Biochemist: The target is a bacterial pyridoxamine 5'-phosphate oxidase N-terminal domain-containing protein: MTDVAPTNRYQATFGTPSERARTKVVDYLDEFVQNFIRHAPFAVLASADSDGNCDASPKGGTPGFVKVIDDRHLLLPDVRGNNLFQSYENIDINPRVGLVFFIPGMNHTARVNGQAEVVGEEDLRQRGMDLDVFDPDDNAALQQGLLIEVEEAYPHCPRALNFSRLWDTEVIAANRDEPSVKR

The starting minibinder is: GQEELVEKYKDFGKRFTKEVYDETKNGEQTPEDTYQAIEYAEELYFEVPYLGDDDLAEFFDEIYQFLAVVNDIVVLGEPFSDKLKELYEKAQSY

The two are predicted to dock like this:
């Protein structure tokens, strides 16, 4: 017999959150998550080999550098500055990846977990995944990229960002003047 | 309605922060209470962006700033400070 215990004293006092808050993880990119990704200039890509040896790699670009193809697919282009070499090695062995996206000034994040495949322009064209999602002003030809099939997606908890004051401009300014870490 | 849900979450936030503030002021908040308070705020805040109300989003950011100072006091042993009262009063003003 399994007893269902109260998860939280404050839930017991003030009530449970809505149904949406209890079932937050979905297997597609809802409109909030898609819009978040389109405005995000920064993400961390997590990958691992078959033994679980992990890599966590920062990726950045102009806002929307990770392209939303449709509600189940993202493309992370391998353009100049997004060196994906270590990620490619892991993905060849284990296609499972995770992404967390950040927008400076916003305490939410978006998280996407799924499976990645190394693709080129021809692969995308053959699948009807139009090249119009690429920024032509970058003048970077897409040689390769990671096509990510979404298995889980959700906005995520602001605790870490709020508690760290990650986007607090006074903290940011103070850190710029911290001599012990500038090297 | 969205307006009803916004007011519900605002009410939850105000009553919730009042209880946490009173307990912290009186020395009754434990570290486990504080961990659960943060968890509850996370559950409420998950839906806040979908409601599309900027004041509610700002309100929950203030709740997190308040909880960070509660954590400093209760979990990390910092002294009770005017900063906590400031943040509490700001949260109640929404």
């Amino acid at each position: 017999m399994t007893d269902v215990a109260p998860t939280n004293r404050y839930q017991a006092t003030f009530g449970t959150p809505s149904e949406r808050a209890r079932t937050k993880v979905v297997d597609y990119l809802d409109e909030f998550v898609q819009n978040f990704i389109r405005h995000a200039p920064f993400a961390v890509l997590a990958s691992a080999d078959s033994d679980g040896n992990c890599d966590a790699s920062p990726k950045g670009g102009t806002p929307g550098f990770v392209k939303v193809i449709d509600d189940r697919h993202l493309l992370l282009p391998d353009v100049r500055g997004n060196n994906l070499f270590q990620s490619y090695e892991n993905i060849d062995i284990n296609p499972r990846v995770g992404l967390v996206f950040f927008i400076p000034g916003m305490n939410h994040t978006a998280r996407v977990n799924g499976q990645a495949e190394v693709v080129g322009e021809e692969d995308l064209r053959q699948r009807g995944m139009d090249l119009d999602v690429f920024d032509p002003d970058d003048n970077a030809a897409l040689q390769q990229g990671l096509l990510i099939e979404v298995e889980e997606a959700y906005p995520h908890c602001p605790r870490a960002l709020n508690f760290s004051r990650l986007w607090d401009t006074e903290v940011i300014a103070a850190n710029r003047d911290e001599p012990s870490v500038k090297r | 309605g969205q307006e009803e849900l916004v007011e519900k979450y605002k009410d939850f936030g105000k009553r919730f922060t009042k209880e946490v503030y009173d307990e912290t002021k009186n020395g009754e908040q434990t570290p486990e209470d504080t961990y659960q308070a943060i968890e509850y705020a996370e559950e409420l805040y998950f839906e806040v962006p979908y409601l599309g109300d900027d004041d509610l989003a700002e309100f929950f950011d203030e709740i997190y700033q308040f909880l960070a100072v509660v954590n400093d006091i209760v979990v990390l042993g910092e002294p009770f400070s005017d900063k906590l009262k400031e943040l509490y009063e700001k949260a109640q003003s929404y």

Structural biologist: Every structure and every effect on binding here is computed rather than measured.

Biochemist: Would I regret ordering the binder with D61T and Y64W?

Structural biologist: Not really; predicted binding is about the same, so the starting design stays. Trp64 keeps the tyrosine's contacts with target Pro158, Arg159, Asn162 and Phe163 and adds Cys157, while binder position 61 remains peripheral.

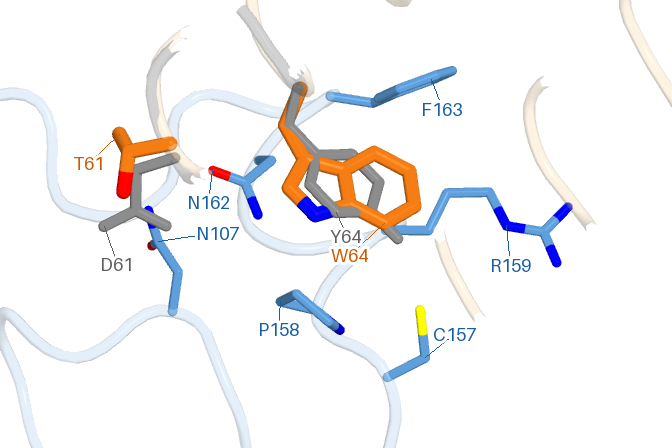
Y64W and D61T, with old side chains gray, new ones orange, and target residues including Arg159 and Asn162 blue. These views use one predicted model apiece and draw its polar contacts as dashes; the text counts only contacts that most of the models share.

Biochemist: Is P49L with Y64M a gain, a loss or neutral?

Structural biologist: A predicted gain, and both carry forward. Leu49 keeps proline's contact with target Phe32 and also reaches His108. Met64 retains target Arg159 and Asn162 but gives up Pro158 and Phe163. Leucine may fill its site better, though neither replacement is tested alone.

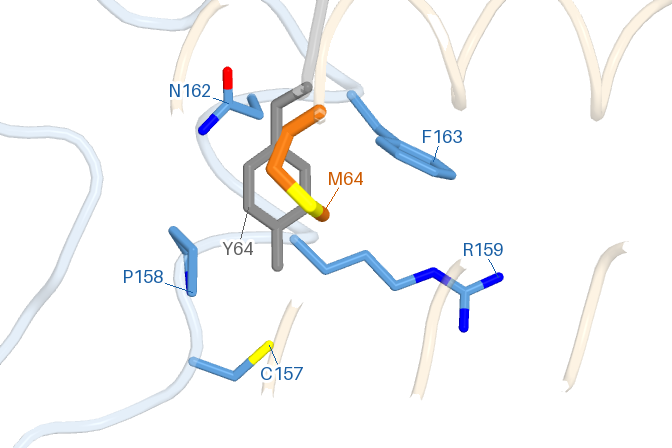
Y64M beside target Pro158, Arg159, Asn162 and Phe163.

Biochemist: Is E43L with E47D a neutral change?

Structural biologist: No, it's predicted to help, making this the best design so far. Leu43 loses a hydrogen bond to target Gln11 but stays against Pro17. The shorter Asp47 keeps the hydrogen bonds to target Ser18 and leaves Ala21. These contacts don't readily explain the gain.

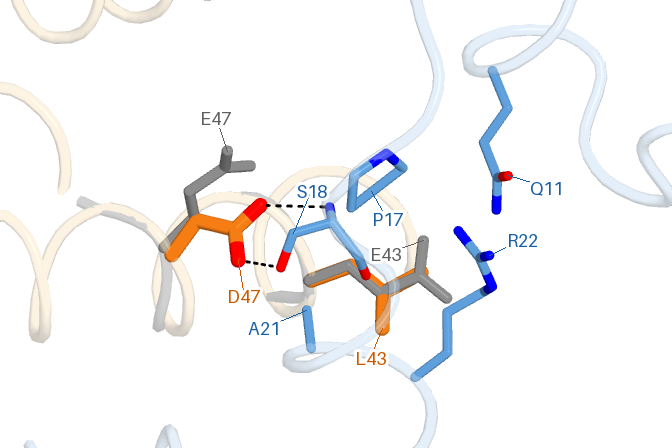
E43L and E47D near target Gln11, Pro17 and Ser18.

Biochemist: True or false: Q29M with Y50N makes a weaker binder.

Structural biologist: True, far weaker in the prediction. Met29 loses glutamine's hydrogen bond to target Tyr10. Binder Tyr50 hydrogen-bonds to target Arg20 and Asp30 and rests against Phe32 and Pro155, whereas the small asparagine only grazes Arg20.

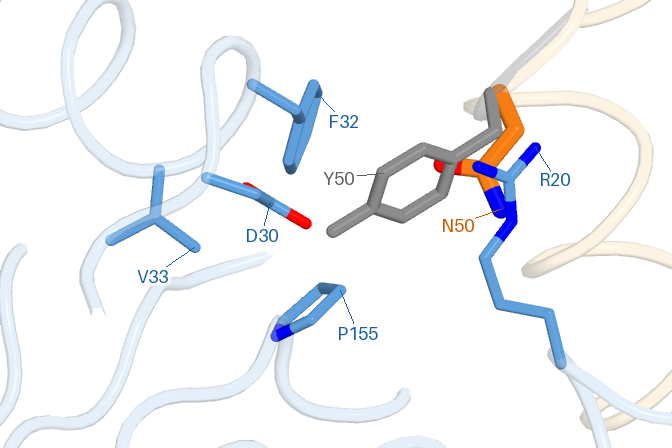
Y50N with target Arg20, Asp30, Phe32 and Pro155.

Biochemist: Would you keep the E39N candidate or drop it?

Structural biologist: Either way; modelled binding hardly shifts, so Glu39 stays. Asparagine trades a hydrogen bond to target Asn8 for one to Arg159, apparently an even exchange.

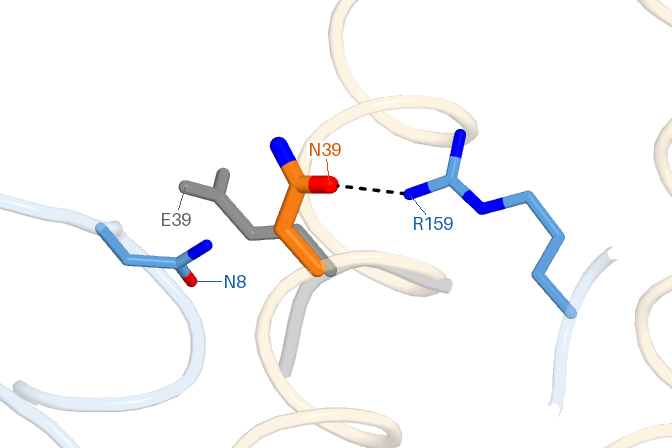
E39N with target Asn8 and Arg159.

Biochemist: Is Q65S something I'd regret ordering?

Structural biologist: Not really; expected binding is much the same. Binder Gln65 hydrogen-bonds to the backbone of target Asn162, and serine also bonds to that residue, which may be enough. Glutamine stays.

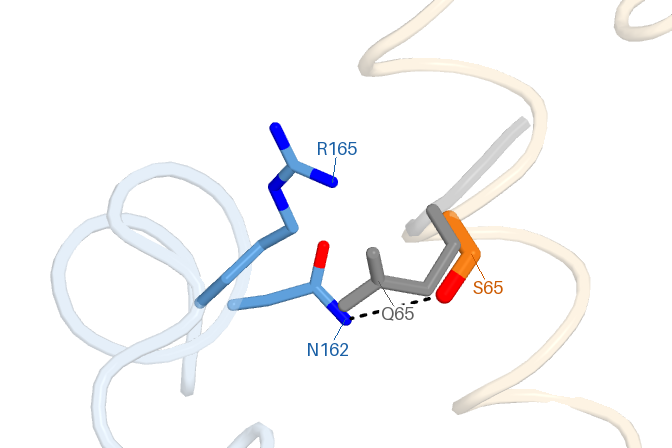
Q65S beside target Asn162 and Arg165.

Biochemist: How would you label Q29L with Y50F: gain, loss or neutral?

Structural biologist: A predicted loss. Phe50 keeps a ring against target Phe32 and Pro155, but lacks the hydroxyl for hydrogen bonds to Arg20 and Asp30. Leu29 also forfeits the bond to target Tyr10, so either replacement could contribute.

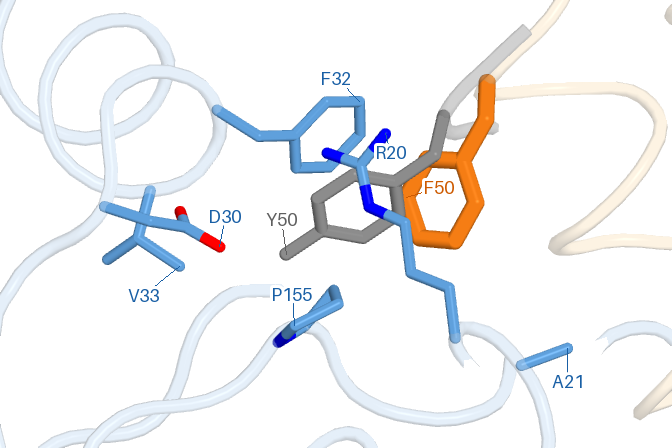
Y50F among target Arg20, Asp30, Phe32 and Pro155.

Biochemist: Is Y45M with Y50I neutral for binding?

Structural biologist: No, it's predicted to be very detrimental. Met45 preserves the contact with target Cys157, but Ile50 loses tyrosine's hydrogen bonds and only brushes target Phe32. That makes the short, branched isoleucine the likelier cause.

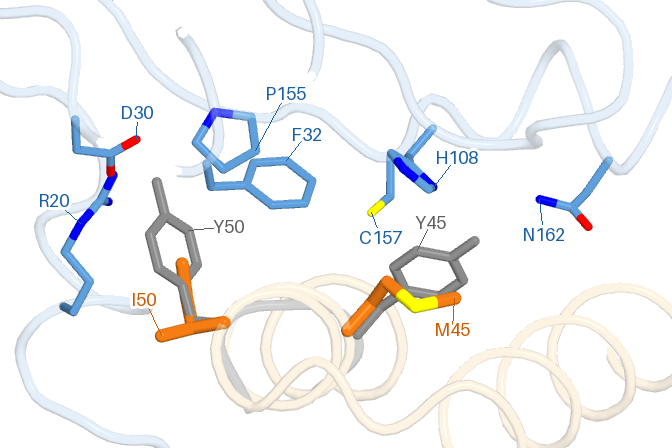
Y45M and Y50I near target Asp30, Phe32 and Cys157.

Biochemist: True or false: L43F weakens binding.

Structural biologist: False; computed binding barely shifts, and Leu43 stays. Both side chains lie against target Pro17, and the larger ring finds no additional partner.

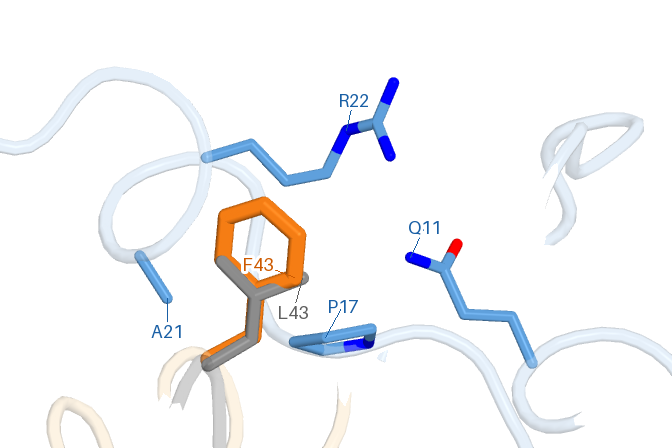
L43F beside target Gln11 and Pro17.

Biochemist: Would you keep F12I or drop it?

Structural biologist: Keep it; predicted binding improves, and this becomes the best design so far. Binder Phe12 sits against target Phe14, which isoleucine scarcely reaches. The contacts don't explain why less is better here.

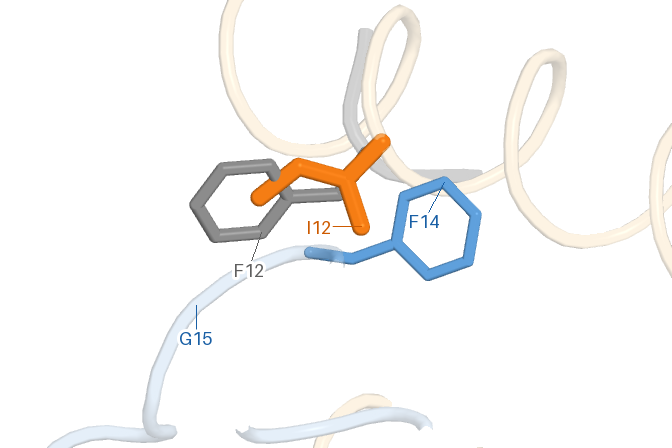
F12I next to target Phe14 and Gly15.

Biochemist: Would I regret ordering R15K with L43D?

Structural biologist: Not really; predicted binding holds level, and neither carries forward. Lys15 meets target Phe14 as arginine does. Asp43 keeps target Pro17 and adds a salt bridge to Lys24, so this binder position doesn't seem to require a hydrophobic residue.

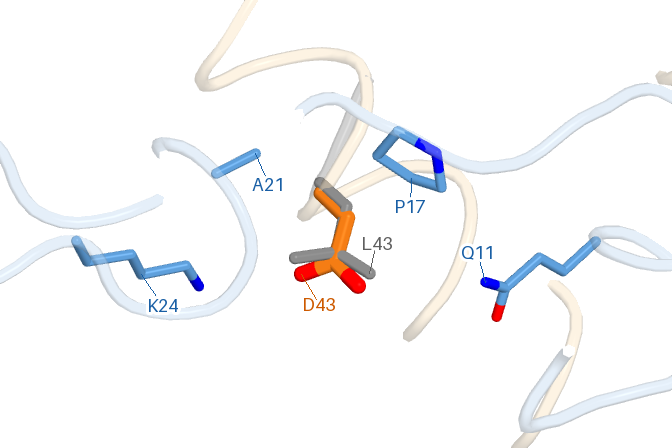
L43D with target Pro17 and Lys24.

Biochemist: Gain, loss or neutral for A37L with Q65L?

Structural biologist: A large predicted loss. Leu65 cannot make glutamine's hydrogen bonds to target Asn162. Leu37 still touches target Tyr10, but binder Val20 loses contact with that ring, suggesting crowding where alanine fits. Either could be responsible.

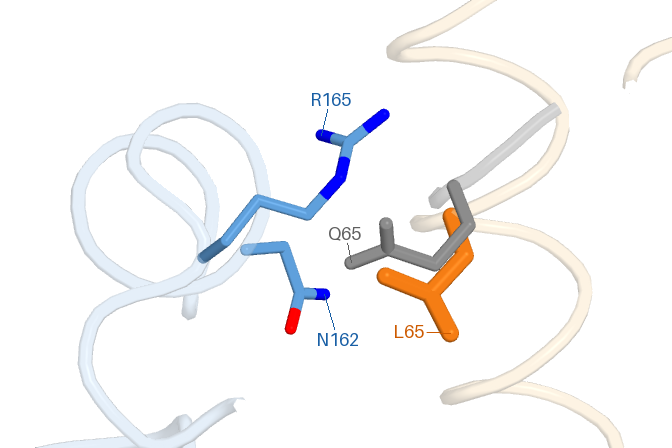
Q65L beside target Asn162 and Arg165.

Biochemist: Is R15K with F46D a neutral change?

Structural biologist: No, modelled binding gets worse. Lys15 again keeps target Phe14. Binder Phe46 lies among target Arg20, Ala21, Lys24 and Pro155, while aspartate retains only Lys24. Its new salt bridge probably cannot make up for the ring's broad contact.

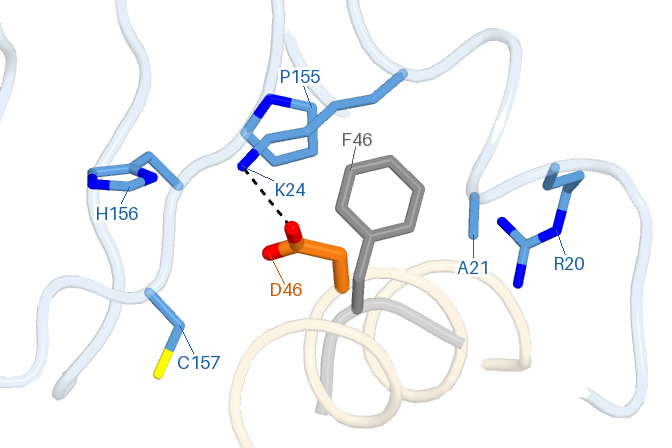
F46D among target Arg20, Ala21, Lys24 and Pro155.

Biochemist: True or false: E19L with L49I gives a weaker binder.

Structural biologist: False; expected binding hardly moves, and neither is retained. Leu19 loses a salt bridge to target Arg9 but gains contact with Tyr10, perhaps in compensation. Ile49 keeps target Phe32 and His108 and adds Pro155.

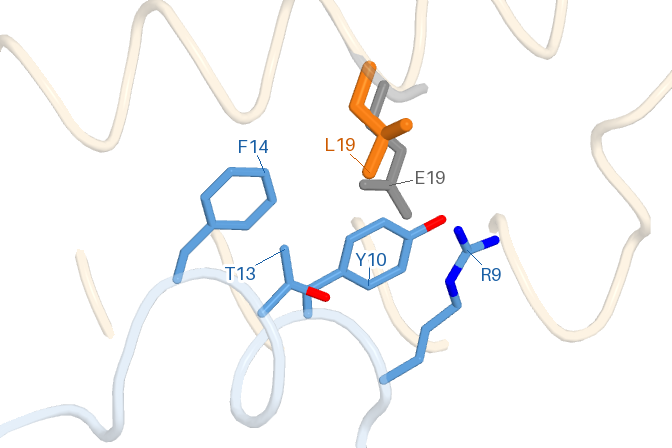
E19L near target Arg9, Tyr10 and Phe14.

Biochemist: Keep or drop the candidate with E19D and Y40T?

Structural biologist: Drop it; predicted binding suffers badly. Asp19 preserves the salt bridge to target Arg9. Thr40 gains a hydrogen bond to target Asn8, but loses Phe14, Pro17 and the bond to Gly15's backbone. Binder Gln36 loses hydrogen bonds too. Removing tyrosine's long reach is the more plausible cause.

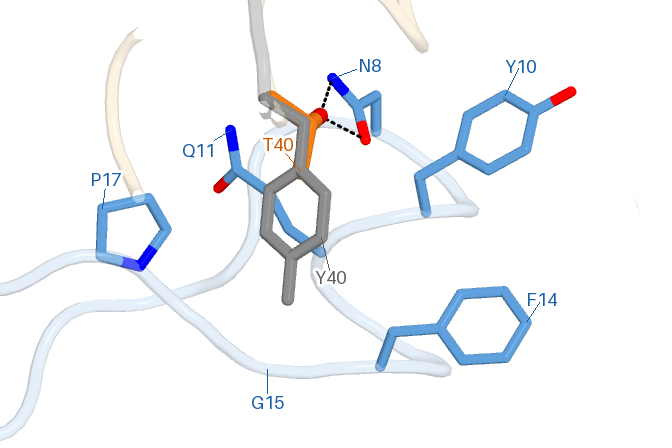
Y40T with target Asn8, Tyr10, Phe14 and Gly15.

Biochemist: Would I regret ordering Y50N alone?

Structural biologist: Probably; predicted binding is far worse. Asn50 again loses the hydrogen bonds to target Arg20 and Asp30 and the ring's contacts with Phe32 and Pro155. With binder Gln29 intact, this replacement is enough for a large loss, so polarity alone seems a poor substitute for tyrosine.

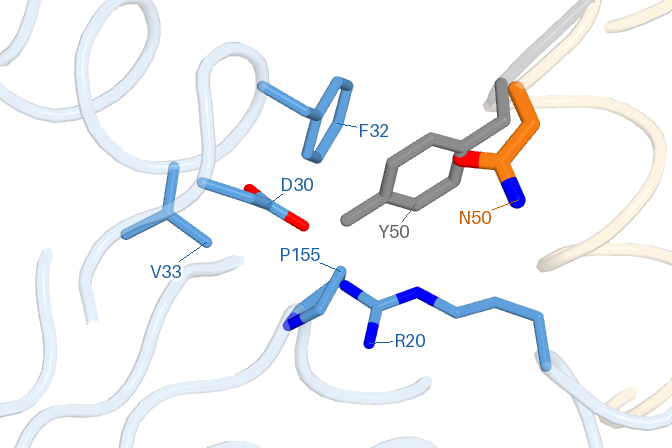
Y50N near target Arg20, Asp30, Phe32 and Pro155.

Biochemist: Label L44F as a gain, a loss or neutral.

Structural biologist: A computed loss. Phe44 makes fuller contact with target Pro17 than leucine does, but binder Tyr40 loses its own contact there, and binder Asp47 sits less closely against target Ser18. The extra bulk may disturb its neighbors.

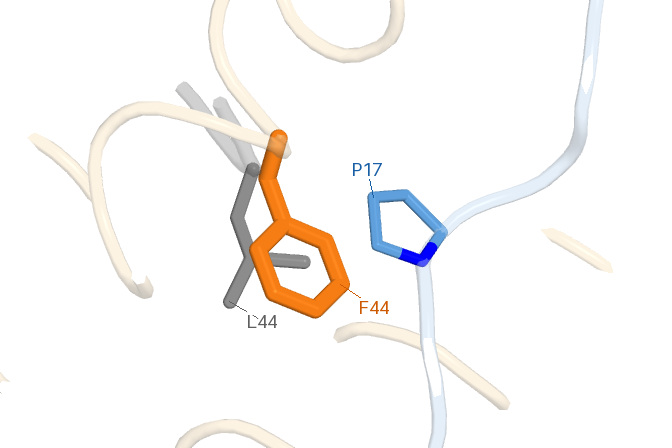
L44F beside target Pro17.

Biochemist: Is I38W with F46W neutral as far as binding goes?

Structural biologist: No, it's strongly detrimental in the prediction. Trp38 exchanges target Phe163 for Asn162. Trp46 leaves target Arg20 and Lys24 for His108 and His156, and binder Tyr50 loses its hydrogen bond to target Asp30. One or both tryptophans may be too large.

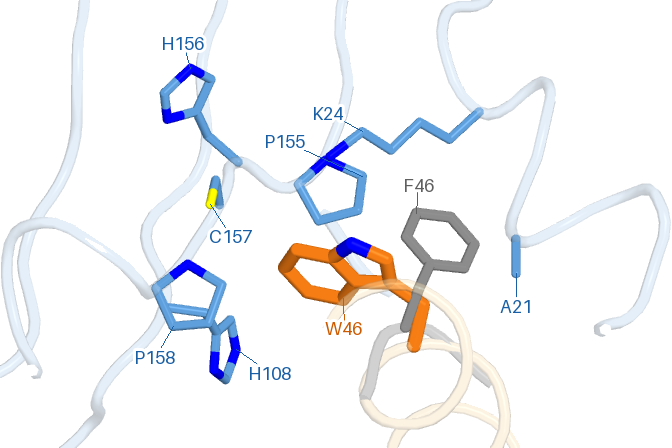
F46W among target Ala21, His108, Pro155 and His156.

Biochemist: Which candidate is best overall?

Structural biologist: The one carrying F12I, E43L, E47D, P49L and Y64M. It is predicted to bind far better than the start, with a confidently modelled interface: GQEELVEKYKDIGKRFTKEVYDETKNGEQTPEDTYQAIEYAELLYFDVLYLGDDDLAEFFDEIMQFLAVVNDIVVLGEPFSDKLKELYEKAQSY

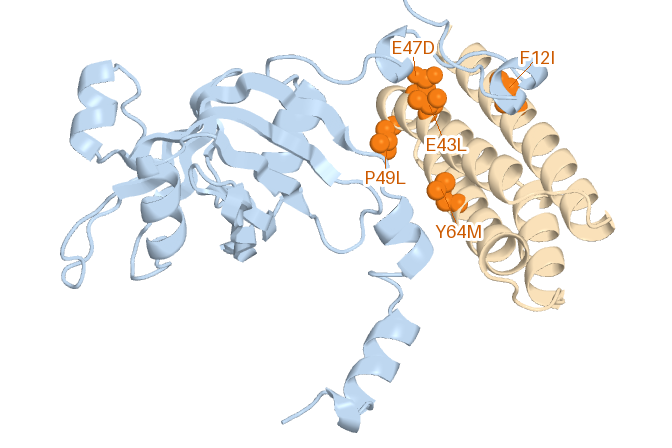
The final complex, with the target pale blue, the binder pale orange, and side chains that differ from the start as orange spheres.

Biochemist: What does this target want from a binder?

Structural biologist: The predictions favor aromatic residues along the binder's second helix. The clearest is Tyr50, whose ring meets target Phe32 and Pro155 while it hydrogen-bonds to Arg20 and Asp30. Binder Tyr40 and Phe46 also appear to carry the interface, though that evidence comes from paired replacements.

Around them, the predictions favor binder Ile12, Leu49 together with Met64, and Leu43 together with Asp47, which bonds to target Ser18. Less certainly, they favor a small residue at binder position 37 and hydrogen-bonding side chains at 29 and 65. Positions 39 and 43 tolerate variety.

They argue against shrinking the binder's rings at 40, 46 and 50, or adding bulk at 44 or at 38 and 46 together. An extra contact or salt bridge does not by itself mean better predicted binding.